# Reshaping a minibinder against a fungal Roadblock/LAMTOR2 protein

The target is a Roadblock/LAMTOR2 domain-containing protein from Agaricomycetes, and the binder is a 65-residue miniprotein with two helices.

Target sequence: MTDTAPARSSFVPPNSSSTNNAPTSADISPELTQTLSMLSTHRSVLGYILLAHPMHSTGVSIIRSSGVVFDGDSGKKYAGMIAKIIETVREGVEEIGEEDEVKFMRIRTKRHEIMISPDDKYLLAVLHDPSS

Starting design: NELERLLSRLPRLRARAREEEERGGGEDAEETEEEILQLLFEIVFMLAVQEAAERRRRRRRRRRR

Predicted structure:
Amino acid sequence: MTDTAPARSSFVPPNSSSTNNAPTSADISPELTQTLSMLSTHRSVLGYILLAHPMHSTGVSIIRSSGVVFDGDSGKKYAGMIAKIIETVREGVEEIGEEDEVKFMRIRTKRHEIMISPDDKYLLAVLHDPSS
Amino acid sequence: NELERLLSRLPRLRARAREEEERGGGEDAEETEEEILQLLFEIVFMLAVQEAAERRRRRRRRRRR
């Protein structure tokens, strides 16, 4: 039984006035929430994005994101770009390496570095500034 | 068990980073901070995958009821 005490809700967010608002990304555990918070507050991290990208799905959806870089339309553009990149790399690795799999990749650009880890259904990407 | 091993490394690295900052920081502190970032990334990914799988199992149970 892991019931938290009810919140003293003078701090209730604006979404509480809508009866149709079903929170989707708020269903993650406290452990994951805490670790994501530690990740997003790391001094070099600009943001993260967690994607649902099943191998047999034609689409990608954003489960959770943090950082201005990933808000709104920018987040959608990054999700699409990352999905294209990882699928291309995954196809190449699988053909070369006798059913090998991509576990982690790091892309350093002129301005940033993107860390990406995929599995069968999910993908985590973190954008960070490695400091120059 | 691998998650537990990763989680146990995090406090040690954070304490090490703090000590290195107190000694003037520099190259060692930057290396330790990069190790912390990599470790946080790995922990988050393992947790996210485990929880997504658990969420799918709970949806199956609810549909049976």
């Amino acid at each position: 039984m892991t019931d938290t005490a009810p919140a003293r809700s003078s701090f209730v967010p604006p979404n509480s006035s809508s009866t149709n608002n079903a929170p989707t990304s708020a269903d993650i555990s406290p452990e994951l929430t805490q670790t994501l918070s530690m990740l997003s507050t790391h001094r070099s991290v600009l943001g993260y994005i967690l994607l649902a990208h099943p191998m047999h799905s034609t689409g990608v959806s954003i489960i959770r994101s943090s950082g201005v870089v990933f808000d709104g339309d920018s987040g959608k553009k990054y999700a699409g770009m990352i999905a294209k990149i990882i699928e291309t790399v995954r196809e190449g690795v699988e053909e070369i390496g006798e059913e090998d799999e991509v576990k982690f990749m790091r892309i350093r650009t002129k301005r940033h570095e993107i860390m990406i880890s995929p599995d069968d259904k999910y993908l985590l990407a973190v954008l960070h500034d490695p400091s120059s | 068990n691998e998650l537990e091993r990763l989680l146990s490394r995090l406090p040690r690295l954070r304490a090490r980073a703090r000590e290195e900052e107190e000694r003037g920081g520099g190259e060692d502190a930057e290396e330790t901070e990069e190790e912390i970032l990599q470790l946080l990334f790995e922990i988050v990914f393992m947790l996210a995958v485990q929880e997504a799988a658990e969420r799918r199992r709970r949806r199956r149970r609810r549909r049976r009821r």

The binder's second helix makes most of the contact. Its Leu40, Ile43, Val44 and Leu47 lie along the target helix around Thr35, while its Leu37, Phe41 and Phe45 reach the neighboring strands. From the first helix, Leu10 and Arg14 rest on target Met38, and Glu21 pairs with target Arg43.

All structures and binding outcomes here are computed, and none has been tested experimentally. Each design makes one or more swaps in the binder and is compared with the working design, the best so far.

1. Leu47Gln is predicted to make binding stronger. The leucine lay against target Glu31 and Leu32. Glutamine keeps the Leu32 contact and adds a hydrogen bond to target Thr35, so an amide seems to suit this partly polar patch. This becomes the working design.

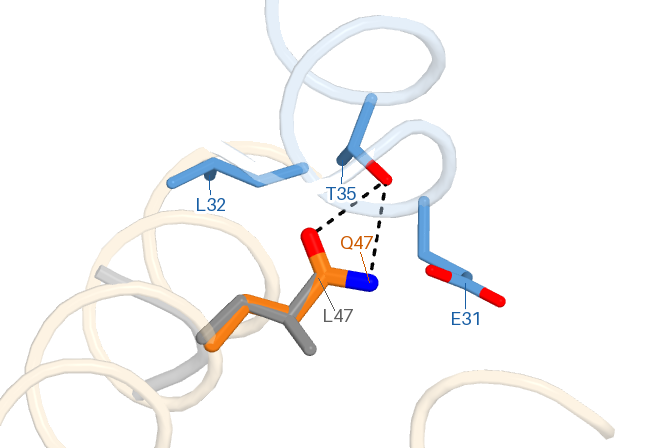
Leu47Gln beside target Glu31, Leu32 and Thr35, with the old side chain gray, the new one orange and target residues blue. Dashes in these pictures mark polar contacts in a single prediction; the discussion ignores those that don't recur across predictions.

2. With Glu51Lys + Arg55Ala, the modelled association seems to deteriorate. Binder Glu51 hydrogen-bonded to the side chain and backbone of target Ser29, whereas lysine only leans on that residue. Alanine gives up the arginine's bond to the backbone of target Asp27. Either loss could be responsible, and neither swap is kept.

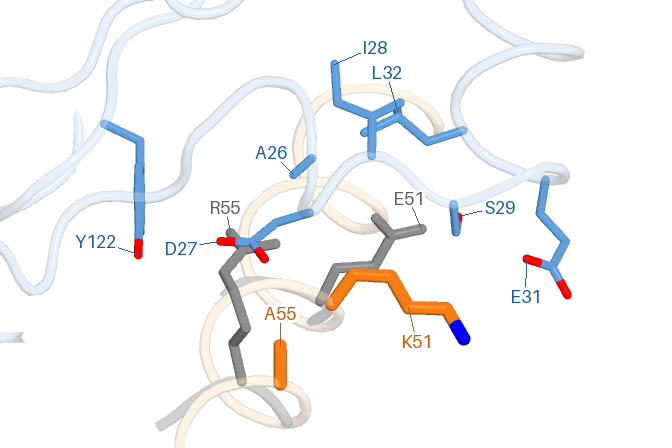
Glu51Lys + Arg55Ala near target Asp27, Ser29 and Leu32.

3. For Glu33Arg + Gln50Arg, predicted affinity goes up. Binder Arg33 keeps a backbone hydrogen bond with target His42, loses the side-chain one, and lies against target Arg43 despite their matching charges. Position 50 has no lasting target contact either way. Binder Leu40 now touches His42, but the contacts do not clearly explain the gain. Both swaps carry forward.

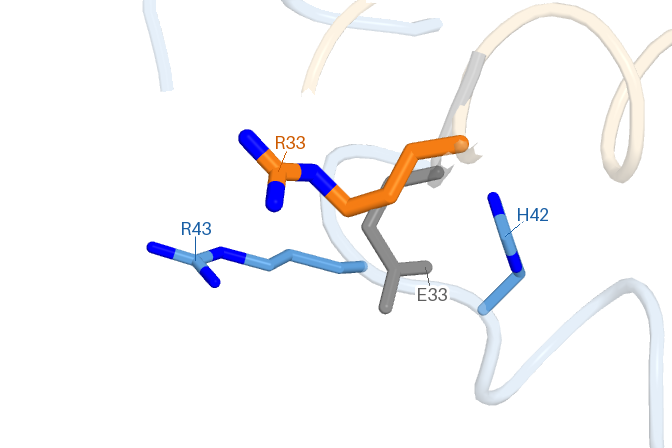
Glu33Arg next to target His42 and Arg43.

4. Glu34Lys + Gln38Met + Val44Phe makes predicted binding far weaker, with no reliable placement of the binder. Its Glu34 and Gln38 both had polar links to target Arg106, and its Val44 nestled among target Thr35, Leu36, Leu39 and Leu124. A ring may overfill that space, though losing the polar links could also matter. The working design stays.

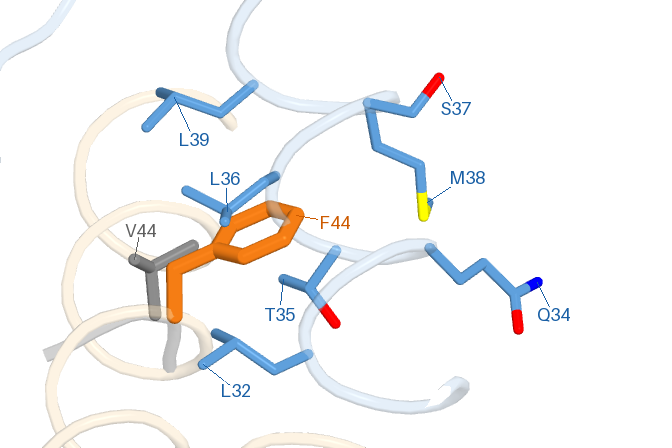
Val44Phe laid onto the earlier design's pose, near target Thr35, Leu36 and Leu39.

5. With Glu51Asp + Arg63Pro, the computed association seems to hold. The shorter acid lets go of target Leu32 but keeps both hydrogen bonds to target Ser29, which may be the more useful job. Binder position 63 makes no sustained contact before or after. Without a gain, the pair is set aside.

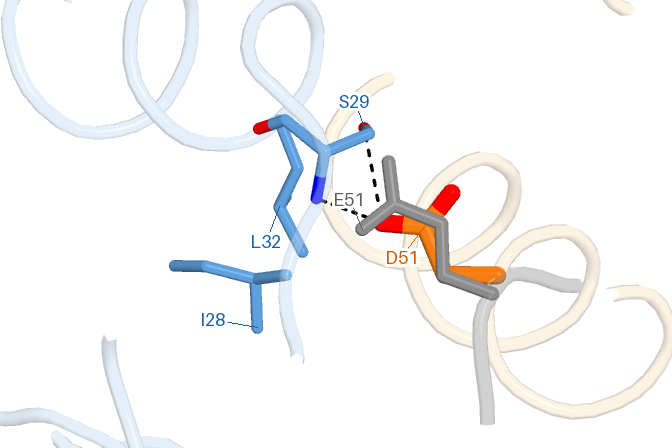
Glu51Asp beside target Ser29 and Leu32.

6. For Arg33Gly + Leu40Met + Val44Ile, predicted affinity falls sharply. Glycine loses the contact with target Arg43 and may loosen the helix, while methionine touches the same residues as leucine did. Isoleucine adds target Leu32, yet binder Phe45 and Ala48 lose some of their packing on the strands. Extra bulk might be shifting the helix. All three swaps are dropped.

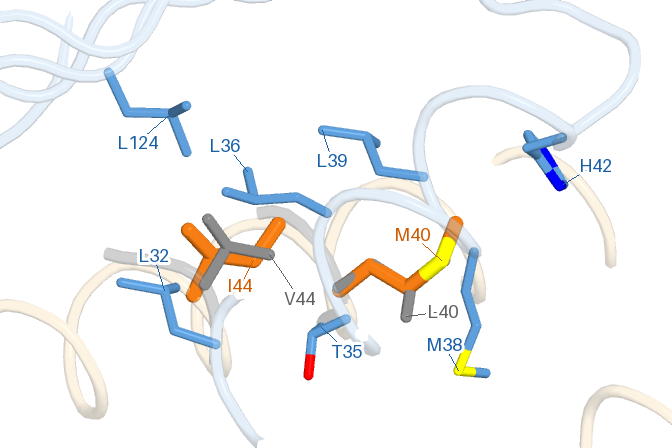
Val44Ile + Leu40Met near target Leu32, Thr35, Met38 and Leu39.

7. Glu21Gln + Val44Ile is predicted to make binding much weaker. Glutamine turns a glancing contact with target Arg43 into a hydrogen bond. Isoleucine again reaches target Leu32, and binder Phe45 again loses contacts, here target Pro118 and Leu123. The repetition suggests crowding at position 44, although Val44Ile has not been tried alone. Neither swap stays.

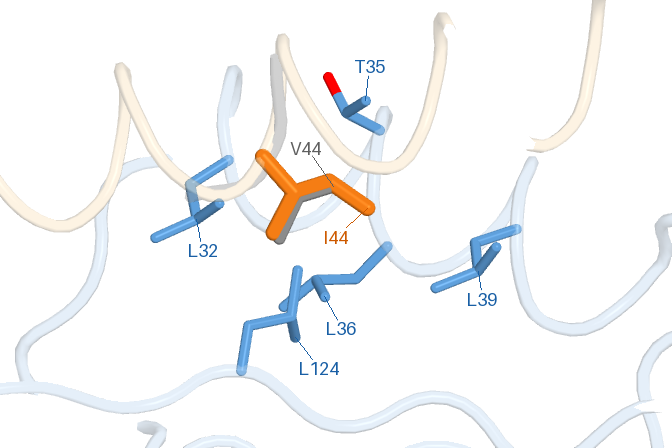
Val44Ile among target Leu32, Thr35, Leu36, Leu39 and Leu124.

8. With Ile43Gln, the modelled association deteriorates severely, and the binder has no dependable pose. The isoleucine rested only on target Thr35, yet this lone swap is enough. Its nonpolar bulk may shield the interface edge or support the binder's own fold, which glutamine would do less well. Ile43 is retained.

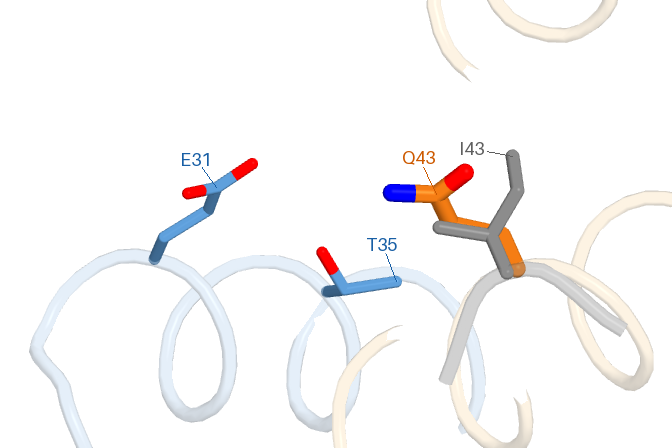
Ile43Gln near target Glu31 and Thr35.

9. For Ile36Asp + Gln47Ser, predicted affinity drops a long way. Aspartate loses the isoleucine's contact with target His42, and binder Arg33 loses its backbone bond there. Serine only grazes target Leu32 and Thr35, apparently too short to replace the glutamine's hydrogen bond. With damage at two sites, the blame cannot be divided. The working design is unchanged.

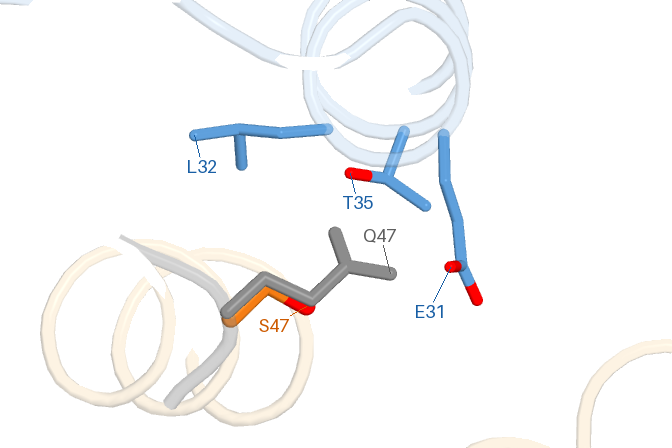
Gln47Ser facing target Glu31, Leu32 and Thr35.

10. Glu34Arg + Val44Ala + Ala48Ile is predicted to make binding stronger. Alanine at 44 retreats to touch only target Thr35. One turn along, position 48 expands from target Leu50 alone to Leu32, Leu50, Tyr122 and Leu124. Moving bulk along the helix plausibly improves the fit, though no swap is isolated. Binder Arg34 forfeits a salt bridge with target Arg106 and merely brushes target Pro130. All three join the working design.

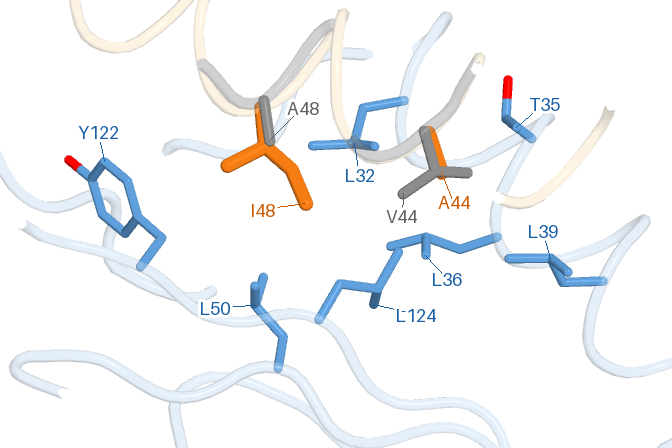
Val44Ala + Ala48Ile near target Leu32, Thr35, Leu50, Tyr122 and Leu124.

11. With Glu21Asp + Leu37Ala, the computed association seems to weaken. Aspartate preserves the salt bridge to target Arg43. The leucine touched target His42, Val45, Met115 and His128, and alanine reaches only His128. That lost packing is the likelier cause, despite new binder contacts around target Pro130. The swaps are discarded.

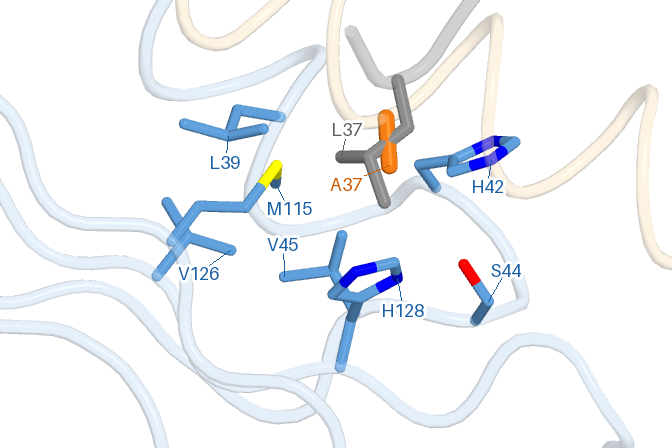
Leu37Ala among target His42, Val45, Met115 and His128.

12. For Phe41Tyr, predicted affinity is about level. The ring stays against target Phe104, Met115, Leu124 and Val126, and tyrosine adds hydrogen bonds to target Ser117 and the backbone of Leu124. Those bonds may only repay the cost of taking a hydroxyl out of water. The binder keeps Phe41.

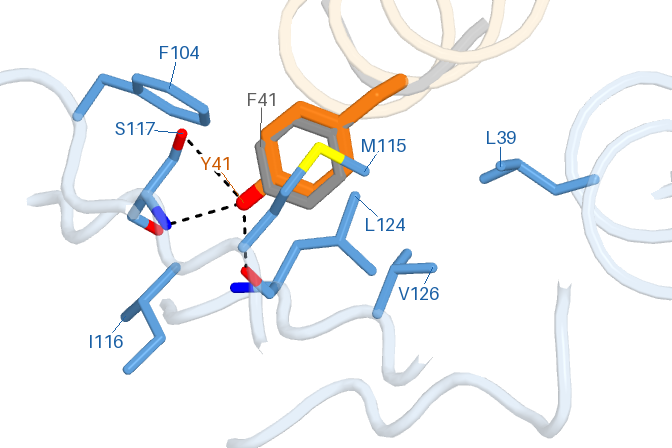
Phe41Tyr against target Phe104, Met115, Ser117 and Leu124.

13. Leu37Val + Leu40Arg + Phe41Leu makes predicted binding far weaker, leaving the binder's position uncertain. Two side chains that packed on the target's strands shrink, and a charge replaces the leucine that covered target Met38 and Leu39. Any of these could disrupt the nonpolar center of the interface. None is adopted.

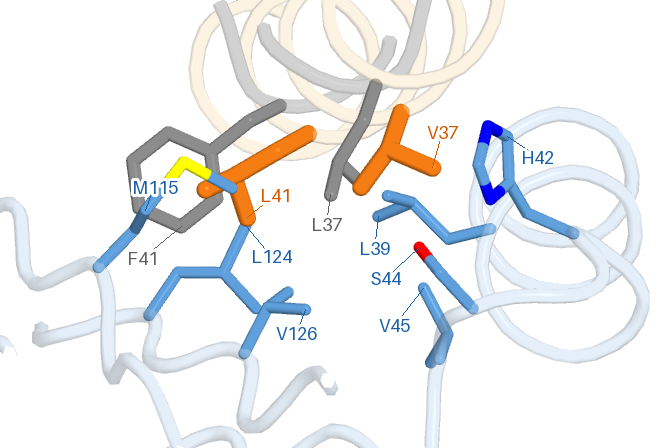
Phe41Leu + Leu37Val laid onto the earlier design's pose, near target His42, Met115 and Val126.

14. With Ile43Asp + Phe45Leu + Glu51Tyr, the modelled association deteriorates drastically, and no convincing pose emerges. Before the swaps, binder Ile43 touched target Thr35, Phe45 lay across target Ser117 to Asp119, and Glu51 bonded to target Ser29. Design 8 makes a polar residue at 43 a strong suspect, without clearing the others. The working design stands.

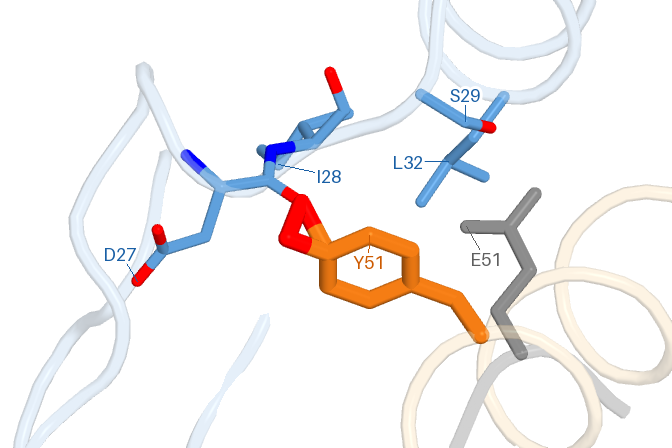
Glu51Tyr near target Asp27, Ser29 and Leu32.

15. For Arg14Tyr + Glu30Tyr + Arg55Pro, predicted affinity hardly moves. Binder Tyr14 rests on target Met38 as the arginine did, and Tyr30 gains a hydrogen bond to the backbone of target Pro130. Proline at 55 gives up target Asp27. These peripheral positions may be tolerant, or gains and losses may cancel. The swaps are not carried on.

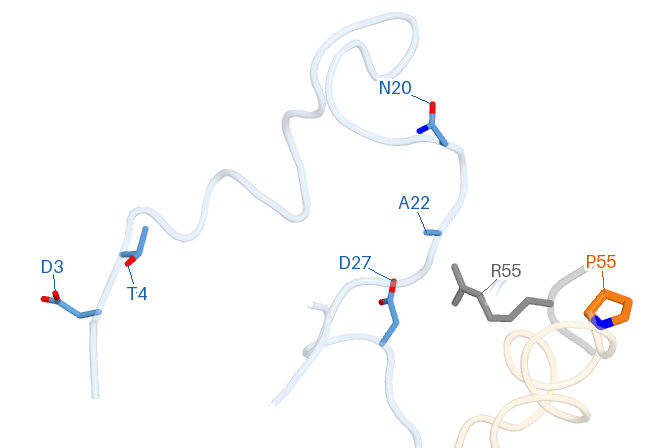
Arg55Pro near target Asn20, Ala22 and Asp27.

16. Leu40Gln + Arg59Asn is predicted to make binding much weaker. Glutamine trades the leucine's packing on target Met38 and Leu39 for a hydrogen bond to target His42, and asparagine loses the arginine's bond to target Asn21. Uncovering the nonpolar patch is a plausible cause, though the loss at 59 may contribute. Both are rejected.

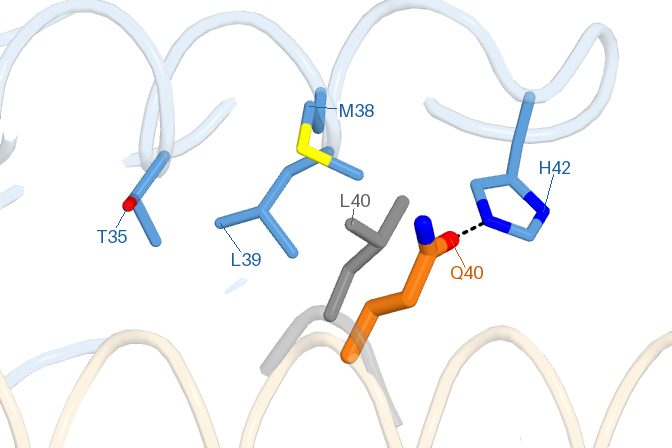
Leu40Gln beside target Met38, Leu39 and His42.

17. With Phe41Trp + Arg56Thr, the computed association seems to worsen. Tryptophan hydrogen-bonds to target Ser117 but loses target Ala125 and Val126, while threonine gains a bond to target Lys121. Since tyrosine was tolerated at 41, the larger double ring may fit less well. The working design remains as it was.

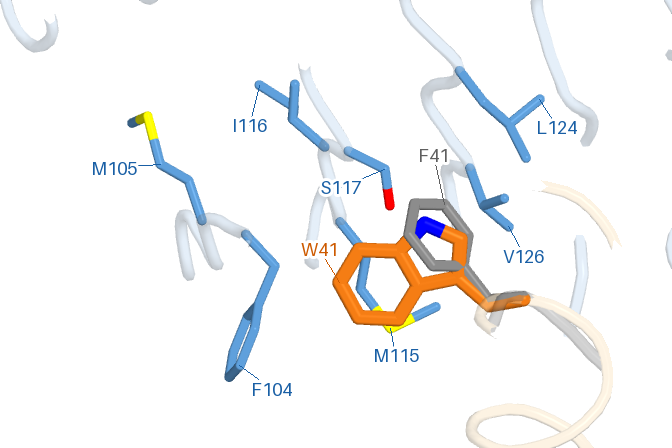
Phe41Trp against target Phe104, Ser117, Leu124 and Val126.

18. For Ser8Ala + Phe45Ala + Glu51Asp, predicted affinity stays roughly flat. Binder position 8 is away from the interface, and Asp51 again bonds to target Ser29. Alanine at 45 only skims target Ser117 and Leu124, so the phenylalanine's broad contact appears to matter less than its size suggests. The swaps are left out.

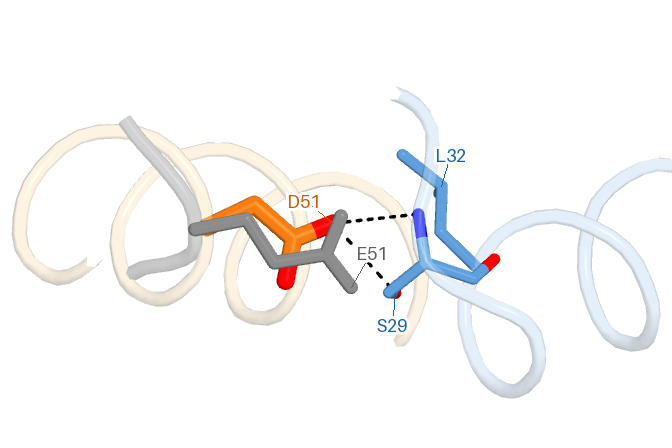
Glu51Asp next to target Ser29 and Leu32.

19. Ile36Leu + Arg62Leu makes predicted binding little different. Leucine at 36 settles against target His42, which isoleucine only grazed, and binder position 62 has no persistent contact in either form. The closer touch at the rim brings no evident benefit, and the working design is kept.

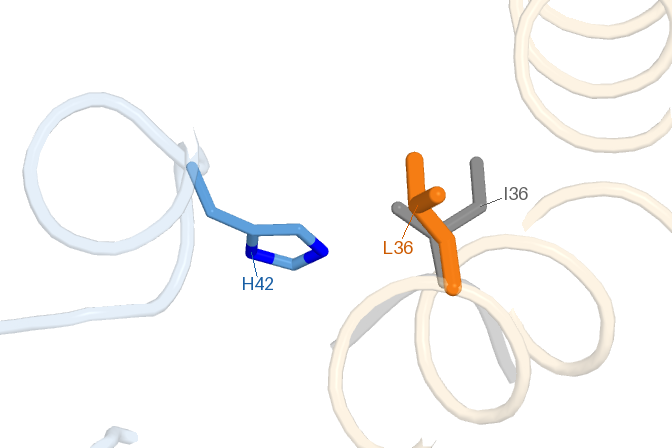
Ile36Leu beside target His42.

The best overall is design 10, which carries Glu33Arg + Glu34Arg + Val44Ala + Leu47Gln + Ala48Ile + Gln50Arg. It is predicted to bind far better than the starting design, with a confidently modelled interface.

Final design: NELERLLSRLPRLRARAREEEERGGGEDAEETRREILQLLFEIAFMQIVREAAERRRRRRRRRRR

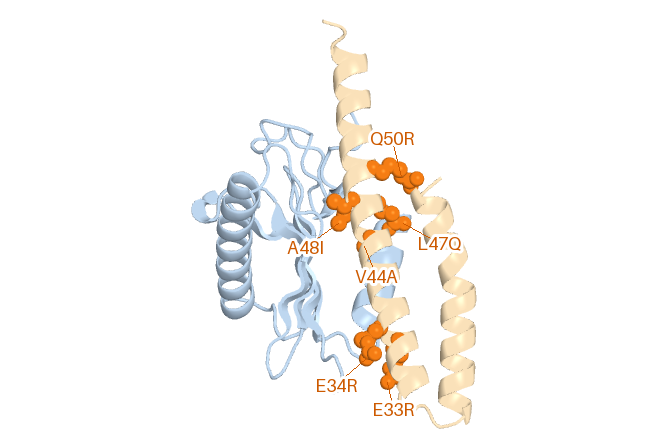
The final complex, with the target pale blue, the binder pale orange and side chains that differ from the start as orange spheres.

For this target, the predictions favor a helix with a well-fitted nonpolar face. On the binder, that means leucine at 37 toward target Met115, leucine at 40 over target Met38 and Leu39, phenylalanine or tyrosine at 41 against the strands, and isoleucine at 43 beside target Thr35. They also favor a small residue at 44 paired with isoleucine at 48, which reaches target Leu32, Leu50, Tyr122 and Leu124. Around this face, glutamine at 47 bonds to target Thr35, and either acid at 51 bonds to target Ser29. The ring at 45 appears dispensable.

The predictions argue most directly against a polar residue at binder position 43. With less certainty, because those swaps came in groups, they also discourage anything larger than valine at 44, replacing Leu40, shortening 37 or 47, tryptophan at 41 and lysine at 51.